Scientist: What is the target here, and what are we starting from?

Colleague: The target is the small ribosomal subunit protein bS20 from Lentisphaera, or possibly one domain of it. As a ribosomal protein, it binds ribosomal RNA. The binder is a nanobody. All the structures and every effect on binding described here come from a prediction model, and nothing has been measured in a laboratory.

Scientist: These are the two sequences, each numbered straight along its chain.

Target sequence: MAHAPSAKRHIRADEKKRVRNKARKSAITTLEKKFNAALTEGNTEEAKKALQVCFSAYDRAVKKGVVKRATADRRKSRLNLALNKASK

Starting nanobody: QVQLVESGGGLVQAGGSLRLSCAASGFTISGYDAHWYRQAPGKEREWVAAIFYDGGLTHYADSVKGRFTISRDNAKNTVYLQMNSLKPEDTAVYYCNVNPPDDRFDEDSYWGQGTQVTVSA

Co-folded model of the target and the binder:
């Protein structure tokens, strides 16, 4: 039997949110890879720019409830340490 | 069984010191980044300190920088947090957390049960 219209709409809404949250996490992953690539190339100025983009992406994810603030702070700390290590 | 067990919490006067321990069992901690988090009553859990698995580099939240030191002893499968110059604001349950270096979203991490730290005025 087909679901009632409200049940189908609820399922679609949950699926749409799940897809957006996955896309936000995937975007963060891509931005971190770009940052790491800049570090590997020794391009410190590009790495600094990419780091700020990562920080902004984590901040947006926290605001949208996709990532906990404590988790975002943990990741920002690791990214900062990676930049500092490569710059020395 | 896979466990992280925190110990060393207690009651201390402001200005005092405590050393927290986080002992891992059932797995080897050496391949993991290690962290301390804390949660005060009615507040969100906050990140406190981190130590890299691959070189011992450390980083701290601004609120504890200069007062707290995170360290690890891979031979004892243990992570430590030395807390000096304690303030009443440091009162919280302290949690040990470990995760793989590429765990961006806390999906593959281990957590302890927590140890209470209470700092009296």
């Amino acid at each position: 039997m087909a679901h009632a219209p409200s049940a189908k709409r609820h399922i679609r809404a949950d699926e749409k949110k799940r897809v957006r949250n996955k896309a936000r996490k995937s975007a963060i992953t891509t931005l971190e890879k770009k940052f790491n690539a800049a570090l590997t190339e020794g391009n410190t100025e590009e790495a600094k720019k990419a780091l700020q983009v990562c920080f902004s992406a984590y901040d947006r994810a926290v605001k949208k409830g996709v990532v906990k603030r404590a988790t975002a702070d943990r990741r920002k700390s690791r990214l900062n340490l990676a930049l500092n290590k490569a710059s020395k | 069984q896979v466990q992280l067990v925190e110990s060393g919490g207690g009651l201390v006067q402001a200005g005092g010191s405590l050393r927290l321990s986080c002992a891992a069992s059932g797995f080897t901690i050496s391949g993991y980044d290690a962290h301390w988090y804390r949660q005060a009553p009615g507040k969100e859990r906050e990140w406190v300190a981190a130590i890299f698995y691959d070189g011992g580099l450390t980083h701290y939240a601004d609120s504890v920088k200069g007062r707290f030191t995170i360290s690890r002893d891979n031979a004892k499968n243990t992570v430590y947090l030395q807390m000096n110059s304690l303030k009443p604001e440091d009162t919280a349950v302290y949690y040990c957390n470990v995760n793989p270096p590429d765990d961006r979203f806390d999906e593959d991490s281990y957590w302890g049960q927590g140890t209470q730290v209470t700092v009296s005025a």

Scientist: Where does the nanobody sit?

Colleague: It is modelled on a helical surface running from the target's Lys25 to its Lys85, with Val67 in a loop. Arginines and lysines crowd this site: Arg69, Arg74, Arg75 and Arg78 among them. The binder answers with acids. Its Asp33 in CDR1 pairs with the target's Arg78, and in CDR3 Asp106 pairs with Arg74 and Glu107 with Lys25. The binder's Phe105 packs against Lys25, Ile28 and Val67, while its framework Trp47 lies on Asp73, Arg74 and Ser77. This nanobody is the first parent sequence.

Scientist: The first candidate carries a single edit in CDR3, R104I. What does that arginine do?

Colleague: The binder's Arg104 packs on the target's Thr29, Glu32 and Arg75. It forms a salt bridge with Glu32 but also sits near the like charge of Arg75. With isoleucine there, the candidate is far less likely to bind, by the model, and the parent sequence stays. No trusted placement comes back, so there are no new contacts to read. Losing the charge pair with Glu32 may contribute.

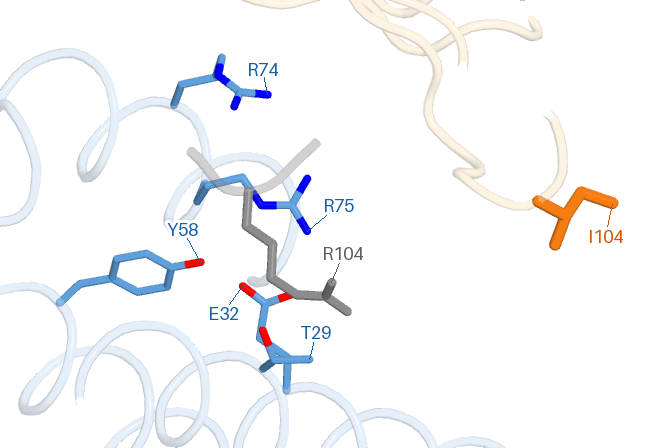
R104I laid onto the earlier design's pose, with the old side chain in gray, the new one in orange and the target's Thr29, Glu32, Tyr58, Arg74 and Arg75 in blue. Each close-up shows one of several predicted models, with close polar atoms joined by dashes; the description keeps to bonds found in a majority of the models.

Scientist: Now R104I comes with two more edits, H35G in CDR1 and F52M in CDR2. What do those two residues touch?

Colleague: The binder's His35 packs on the target's Arg74, and its Phe52 on Arg78 and Leu81. By the model, the trio is more likely to bind than the parent sequence, so all three edits are carried forward. Gly35 has no steady contact, Met52 keeps Arg78, and Ile104 packs on Arg75 while its backbone hydrogen-bonds to Arg74. Elsewhere, the binder's Glu44 gains a salt bridge with Arg69, and His59 now also packs on Arg74 and Arg78. R104I is evidently tolerated in this company, but the contacts don't show which partner matters.

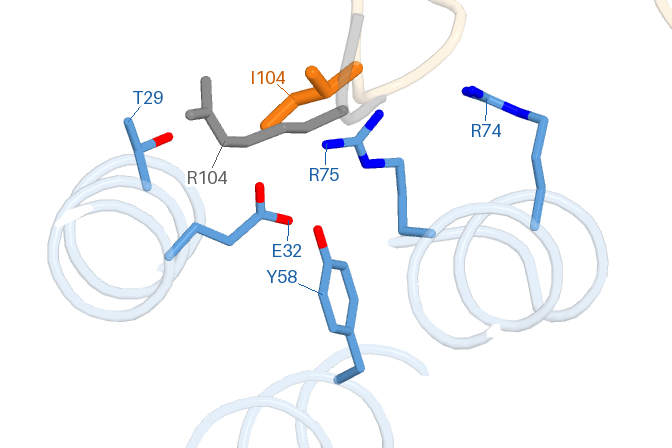
R104I in the candidate that also carries H35G and F52M, with the target's Thr29, Glu32, Tyr58, Arg74 and Arg75.

Scientist: Next is F105W, one aromatic for another in CDR3.

Colleague: Phe105 packs on the target's Lys25, Ile28 and Val67. The larger ring makes the candidate far less likely to bind, by the model, and the edit is dropped. There is no reliable pose to inspect. Tryptophan may simply be too big for the space phenylalanine fills.

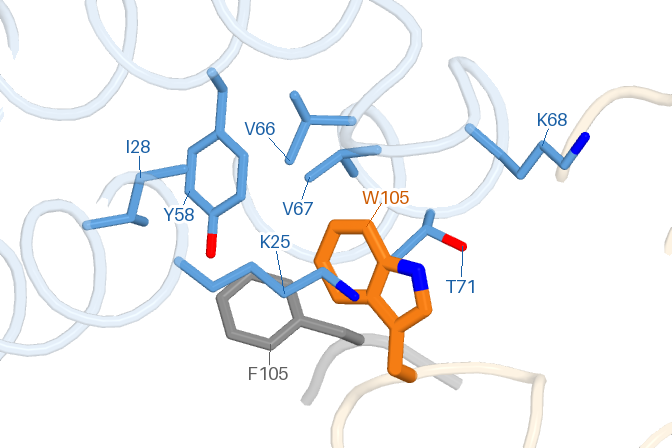
F105W laid onto the earlier design's pose, with the target's Lys25, Ile28, Tyr58, Val66, Val67, Lys68 and Thr71.

Scientist: What if the same position shrinks instead? This candidate combines F105A with M52D and N99Y.

Colleague: Met52 packs on the target's Arg78, Asn99 makes only marginal contact with Arg74, and Phe105 holds the contacts just described. Together the edits leave the candidate far less likely to bind, the model says, so the parent sequence is unchanged. The model can't place it with confidence. Alanine gives up most of phenylalanine's greasy surface, a plausible part of the loss, but the three effects can't be separated.

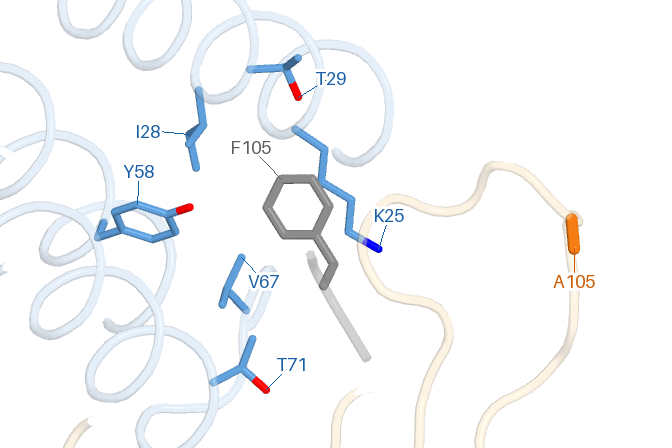
F105A laid onto the earlier design's pose, with the target's Lys25, Ile28, Thr29, Tyr58, Val67 and Thr71.

Scientist: And D106S, next door?

Colleague: Asp106 hydrogen-bonds to and packs on the target's Thr71, and forms a salt bridge with Arg74. Serine is small and polar but uncharged. By the model this candidate is far less likely to bind, and aspartate stays. Its pose can't be trusted, but the missing negative charge opposite Arg74 is the likely reason.

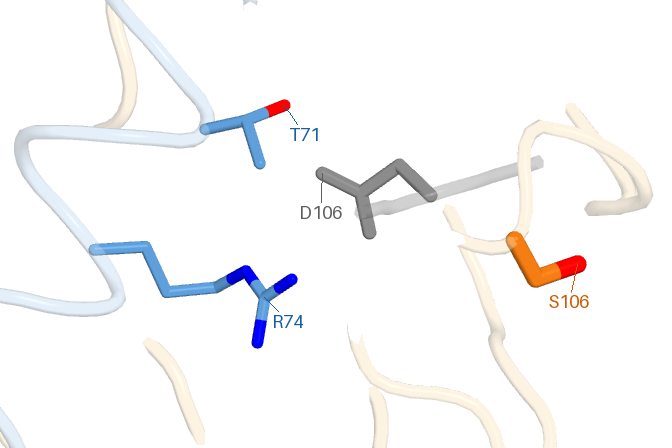
D106S laid onto the earlier design's pose, with the target's Thr71 and Arg74.

Scientist: Three neighbors change at once in the next candidate: F105V, D106W and E107T.

Colleague: That touches the Phe105 packing, Asp106's contacts with the target's Thr71 and Arg74, and Glu107's salt bridge with Lys25. The model rates the result far less likely to bind, and none of the edits is kept. Again it offers no dependable pose. Two acids facing a basic surface disappear together, which probably hurts, though no single edit can be blamed.

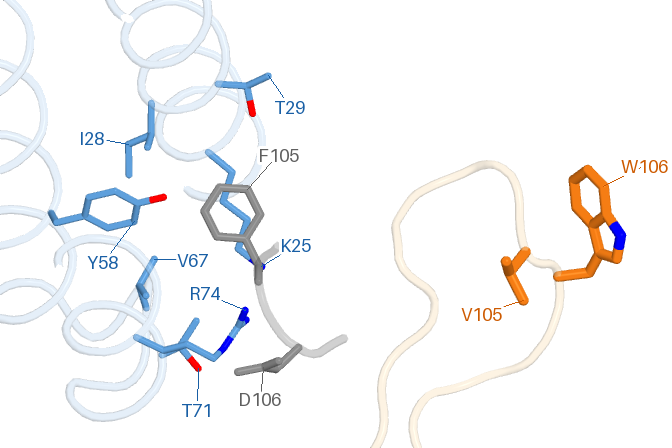
F105V and D106W laid onto the earlier design's pose, with the target's Lys25, Ile28, Thr29, Tyr58, Val67, Thr71 and Arg74.

Scientist: Back to CDR1, with D33G alone.

Colleague: Asp33 makes a salt bridge with the target's Arg78, and glycine has no side chain to replace it. The candidate becomes far less likely to bind, by the model, so Asp33 remains. No confident placement emerges. Loss of that charge pair is the simplest explanation.

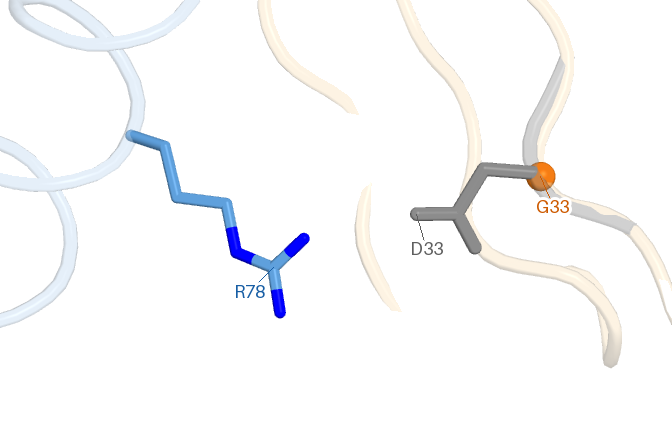
D33G laid onto the earlier design's pose, with the target's Arg78.

Scientist: In CDR2, A50M puts a long side chain where there is a tiny one. What does Ala50 touch?

Colleague: Only the target's Arg74, by light packing. With methionine the candidate is less likely to bind, by the model, and the parent sequence holds. Met50 does reach Ser77, Arg78 and Leu81, but the binder's His59 loses its packing on Arg74 and Arg78. The added bulk may be disturbing its neighbor.

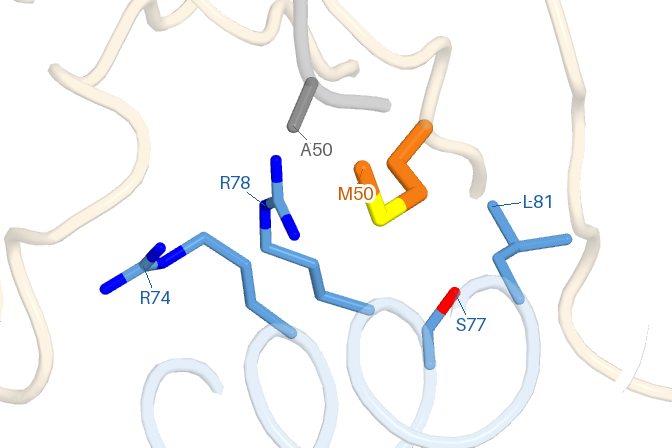
A50M, with the target's Arg74, Ser77, Arg78 and Leu81.

Scientist: N97K adds a positive charge at the start of CDR3. Does Asn97 touch anything?

Colleague: It has no steady contact with the target. The lysine version is more likely to bind, by the model, and N97K joins the parent sequence. Yet the only change seen at this position is that Lys97 lies near the like charge of the target's Arg74, which should not help. The contacts leave this gain unexplained.

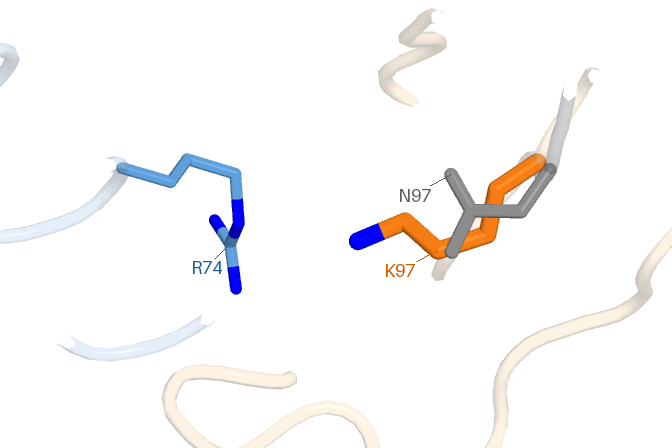
N97K, with the target's Arg74.

Scientist: The next candidate has H59M, I104E and F105Q.

Colleague: His59 packs on the target's Arg74, Ser77, Arg78 and Leu81 and hydrogen-bonds to Ser77. Ile104 packs on Arg75, with its backbone bonded to Arg74, and Phe105 fills its usual place. The trio is far less likely to bind, according to the model, and is set aside. It yields no pose worth reading. Polar glutamine is a poor stand-in for an aromatic ring, but the other two edits may matter as much.

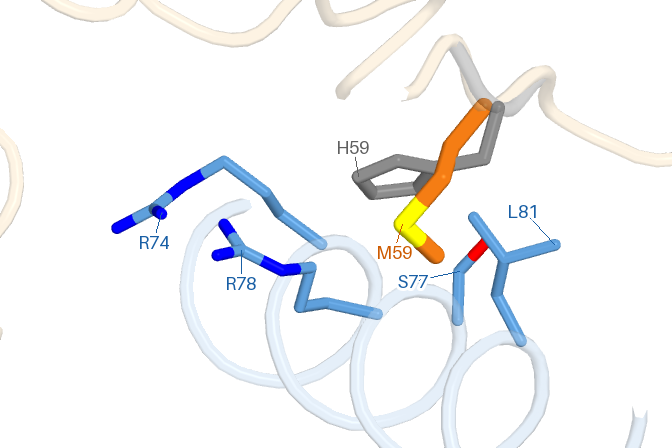
H59M laid onto the earlier design's pose, with the target's Arg74, Ser77, Arg78 and Leu81.

Scientist: Position 50 again, this time as A50E.

Colleague: In this parent sequence Ala50 scarcely meets the target's Arg74. Glutamate makes the candidate more likely to bind, by the model, so A50E is carried forward. Glu50 packs on Arg74 and forms salt bridges with both Arg74 and Arg78. The binder's Tyr37 loses a hydrogen bond to Arg74, and Leu57 loses its packing on Leu81. A negative charge between two arginines probably outweighs those losses.

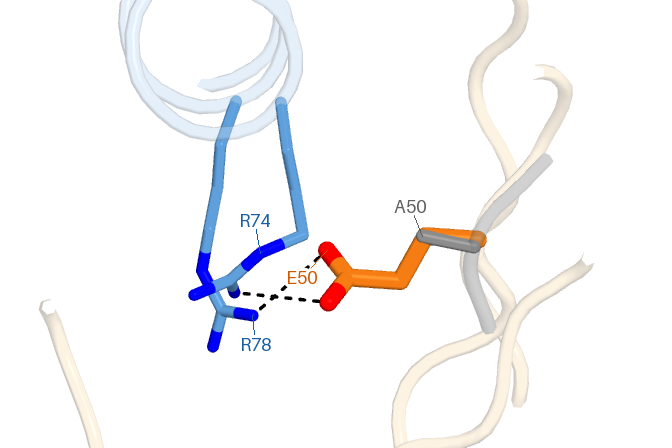
A50E, with the target's Arg74 and Arg78.

Scientist: Would an aromatic do there? The edit is E50Y.

Colleague: It removes the salt bridges to the target's Arg74 and Arg78. The candidate is far less likely to bind, by the model, and Glu50 stays. There is no trustworthy pose. Tyrosine is both bulky and uncharged, and either trait could be at fault.

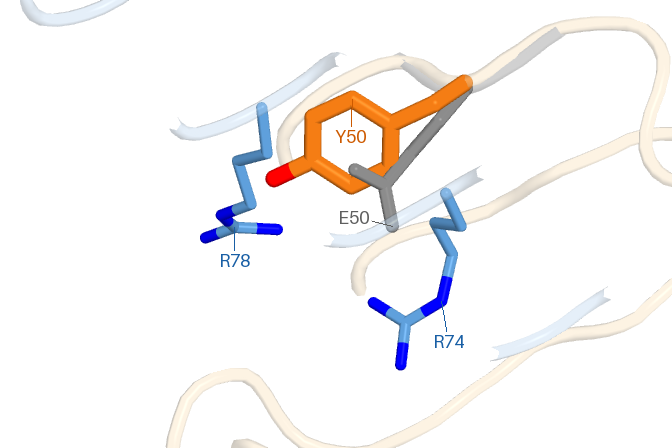
E50Y laid onto the earlier design's pose, with the target's Arg74 and Arg78.

Scientist: At the far end of CDR2, what about L57D?

Colleague: Leu57 packs on the target's Lys85. The edit leaves the candidate about as likely to bind as before, by the model, so it isn't adopted. Asp57 forms a salt bridge with Lys85, and that seems to replace the lost packing without adding to it.

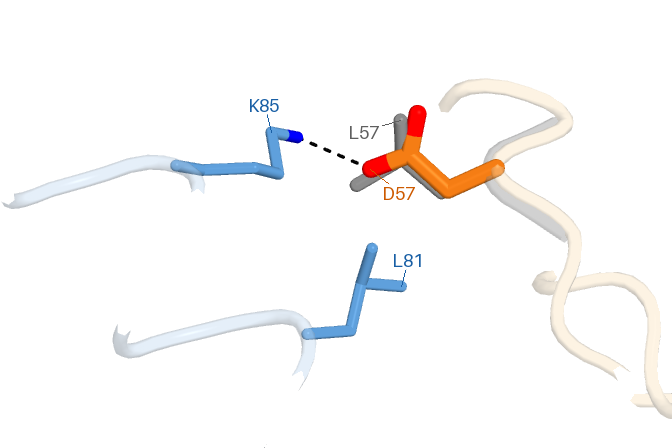
L57D, with the target's Leu81 and Lys85.

Scientist: This one restores the original histidine with G35H, alongside M52Y and L57S.

Colleague: Gly35 has no steady contact, Met52 packs on the target's Arg78, and Leu57 on Lys85. With all three edits the candidate is far less likely to bind, by the model, and the parent sequence stands. The pose is too uncertain to interpret. Extra bulk at 35 and 52 may not fit together, but nothing here isolates it.

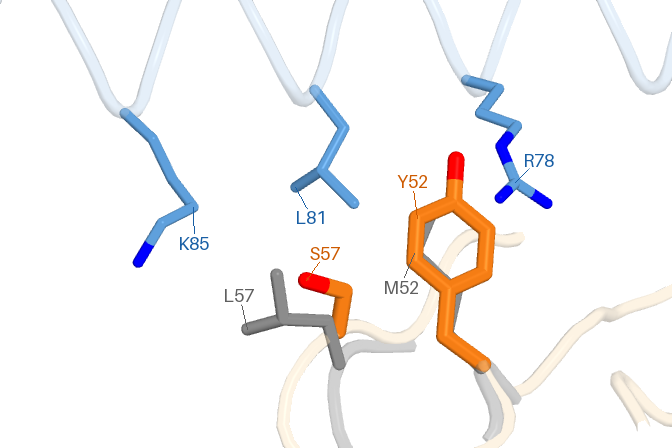
M52Y and L57S laid onto the earlier design's pose, with the target's Arg78, Leu81 and Lys85.

Scientist: D103V removes an acid from CDR3. Isn't that charge in use?

Colleague: Asp103's listed contact is a hydrogen bond from its backbone to the target's Arg74, not from its side chain. The model sees no real change in how likely binding is, and the edit isn't carried forward. Val103 keeps the backbone bond, which fits that result. Nearby, the binder's Ile104 gains packing on Thr29 and Glu32, while Glu107 loses its salt bridge with Lys25.

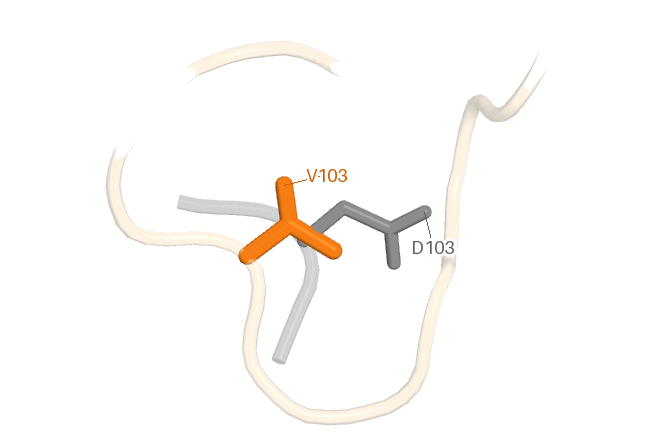
D103V, with no target residue close enough to be drawn.

Scientist: Then G35H returns, with E50A and I104P.

Colleague: Gly35 touches nothing steadily, Glu50 pairs with the target's Arg74 and Arg78, and Ile104 packs on Arg75 with its backbone bonded to Arg74. Combined, the edits make binding far less likely, by the model, and all three are dropped. No firm pose is available. Losing Glu50's charge probably costs something, but the shares of the three are unknown.

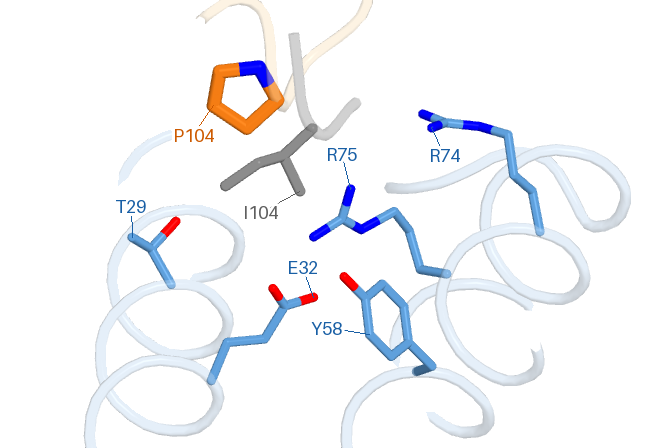
I104P laid onto the earlier design's pose, with the target's Thr29, Glu32, Tyr58, Arg74 and Arg75.

Scientist: The next set is D33Y, E50K and T58V.

Colleague: Asp33 pairs with the target's Arg78, Glu50 with Arg74 and Arg78, and Thr58 just grazes Leu81. This candidate is far less likely to bind, by the model, so the parent sequence remains. The nanobody lands in a different pose, where none of the three new residues has a steady contact. Two acids are gone and a lysine is added against a basic surface, so charge repulsion is a reasonable suspect.

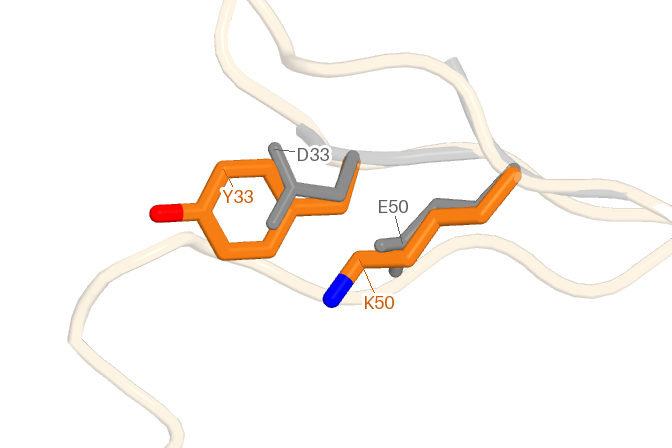
D33Y and E50K, with the old binder laid onto the new pose and no target residue close enough to be drawn.

Scientist: And M52Q, I104L and D106T together?

Colleague: Met52 packs on the target's Arg78, Ile104 on Arg75 with a backbone bond to Arg74, and Asp106 holds Thr71 and Arg74. The candidate is less likely to bind, by the model, and isn't adopted. Gln52 still packs on Arg78, and Leu104 keeps its contacts and adds Thr29. Thr106, however, hardly meets Thr71 or Arg74, and Asp103's backbone bond to Arg74 is lost. The missing charge at 106 is the likeliest weakness, though the edits aren't separated.

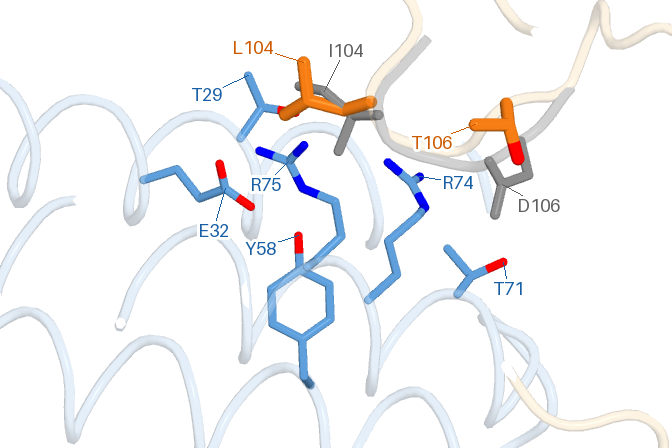
I104L and D106T, with the target's Thr29, Glu32, Tyr58, Thr71, Arg74 and Arg75.

Scientist: So which sequence stands as the best?

Colleague: The parent sequence carrying H35G, F52M, R104I, N97K and A50E. By the model it is far more likely to bind than the starting nanobody, and its predicted interface is confident.

Final nanobody: QVQLVESGGGLVQAGGSLRLSCAASGFTISGYDAGWYRQAPGKEREWVAEIMYDGGLTHYADSVKGRFTISRDNAKNTVYLQMNSLKPEDTAVYYCKVNPPDDIFDEDSYWGQGTQVTVSA

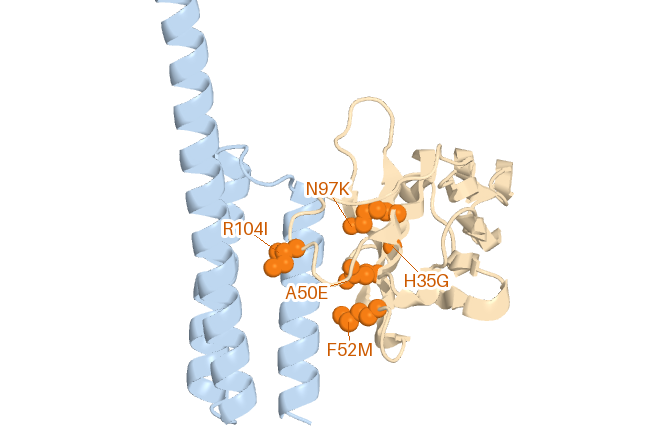
The whole final complex, with the target in pale blue, the binder in pale orange and the side chains that differ from the start as orange spheres.

Scientist: What does this target want from a binder?

Colleague: Above all, the predictions favor acids placed against its arginines. Asp33 facing Arg78 and Asp106 facing Arg74 each fail badly when replaced alone, by glycine and serine. Position 50 favors glutamate, which reaches both arginines; methionine and tyrosine are each worse there. Glu107 pairs with Lys25, but its own worth is less certain.

Scientist: And the greasy contacts?

Colleague: Position 105 favors phenylalanine against Lys25, Ile28 and Val67. Tryptophan alone fails, and alanine, valine and glutamine all appear in failed combinations. His59 is worth keeping, though its one replacement is tested only in company. At 52, methionine serves well, while aspartate, tyrosine and glutamine appear only in sets that lose ground.

Scientist: Where is there freedom?

Colleague: Position 57 accepts leucine or aspartate, and 103 accepts aspartate or valine, since its contact comes from the backbone. Position 104 depends on its surroundings: isoleucine fails in the starting design but sits in the best one. Lys97 helps for reasons the contacts don't show, so it is no license to add positive charge elsewhere. What the predictions advise against is removing the acids at 33, 50 or 106, or resizing Phe105.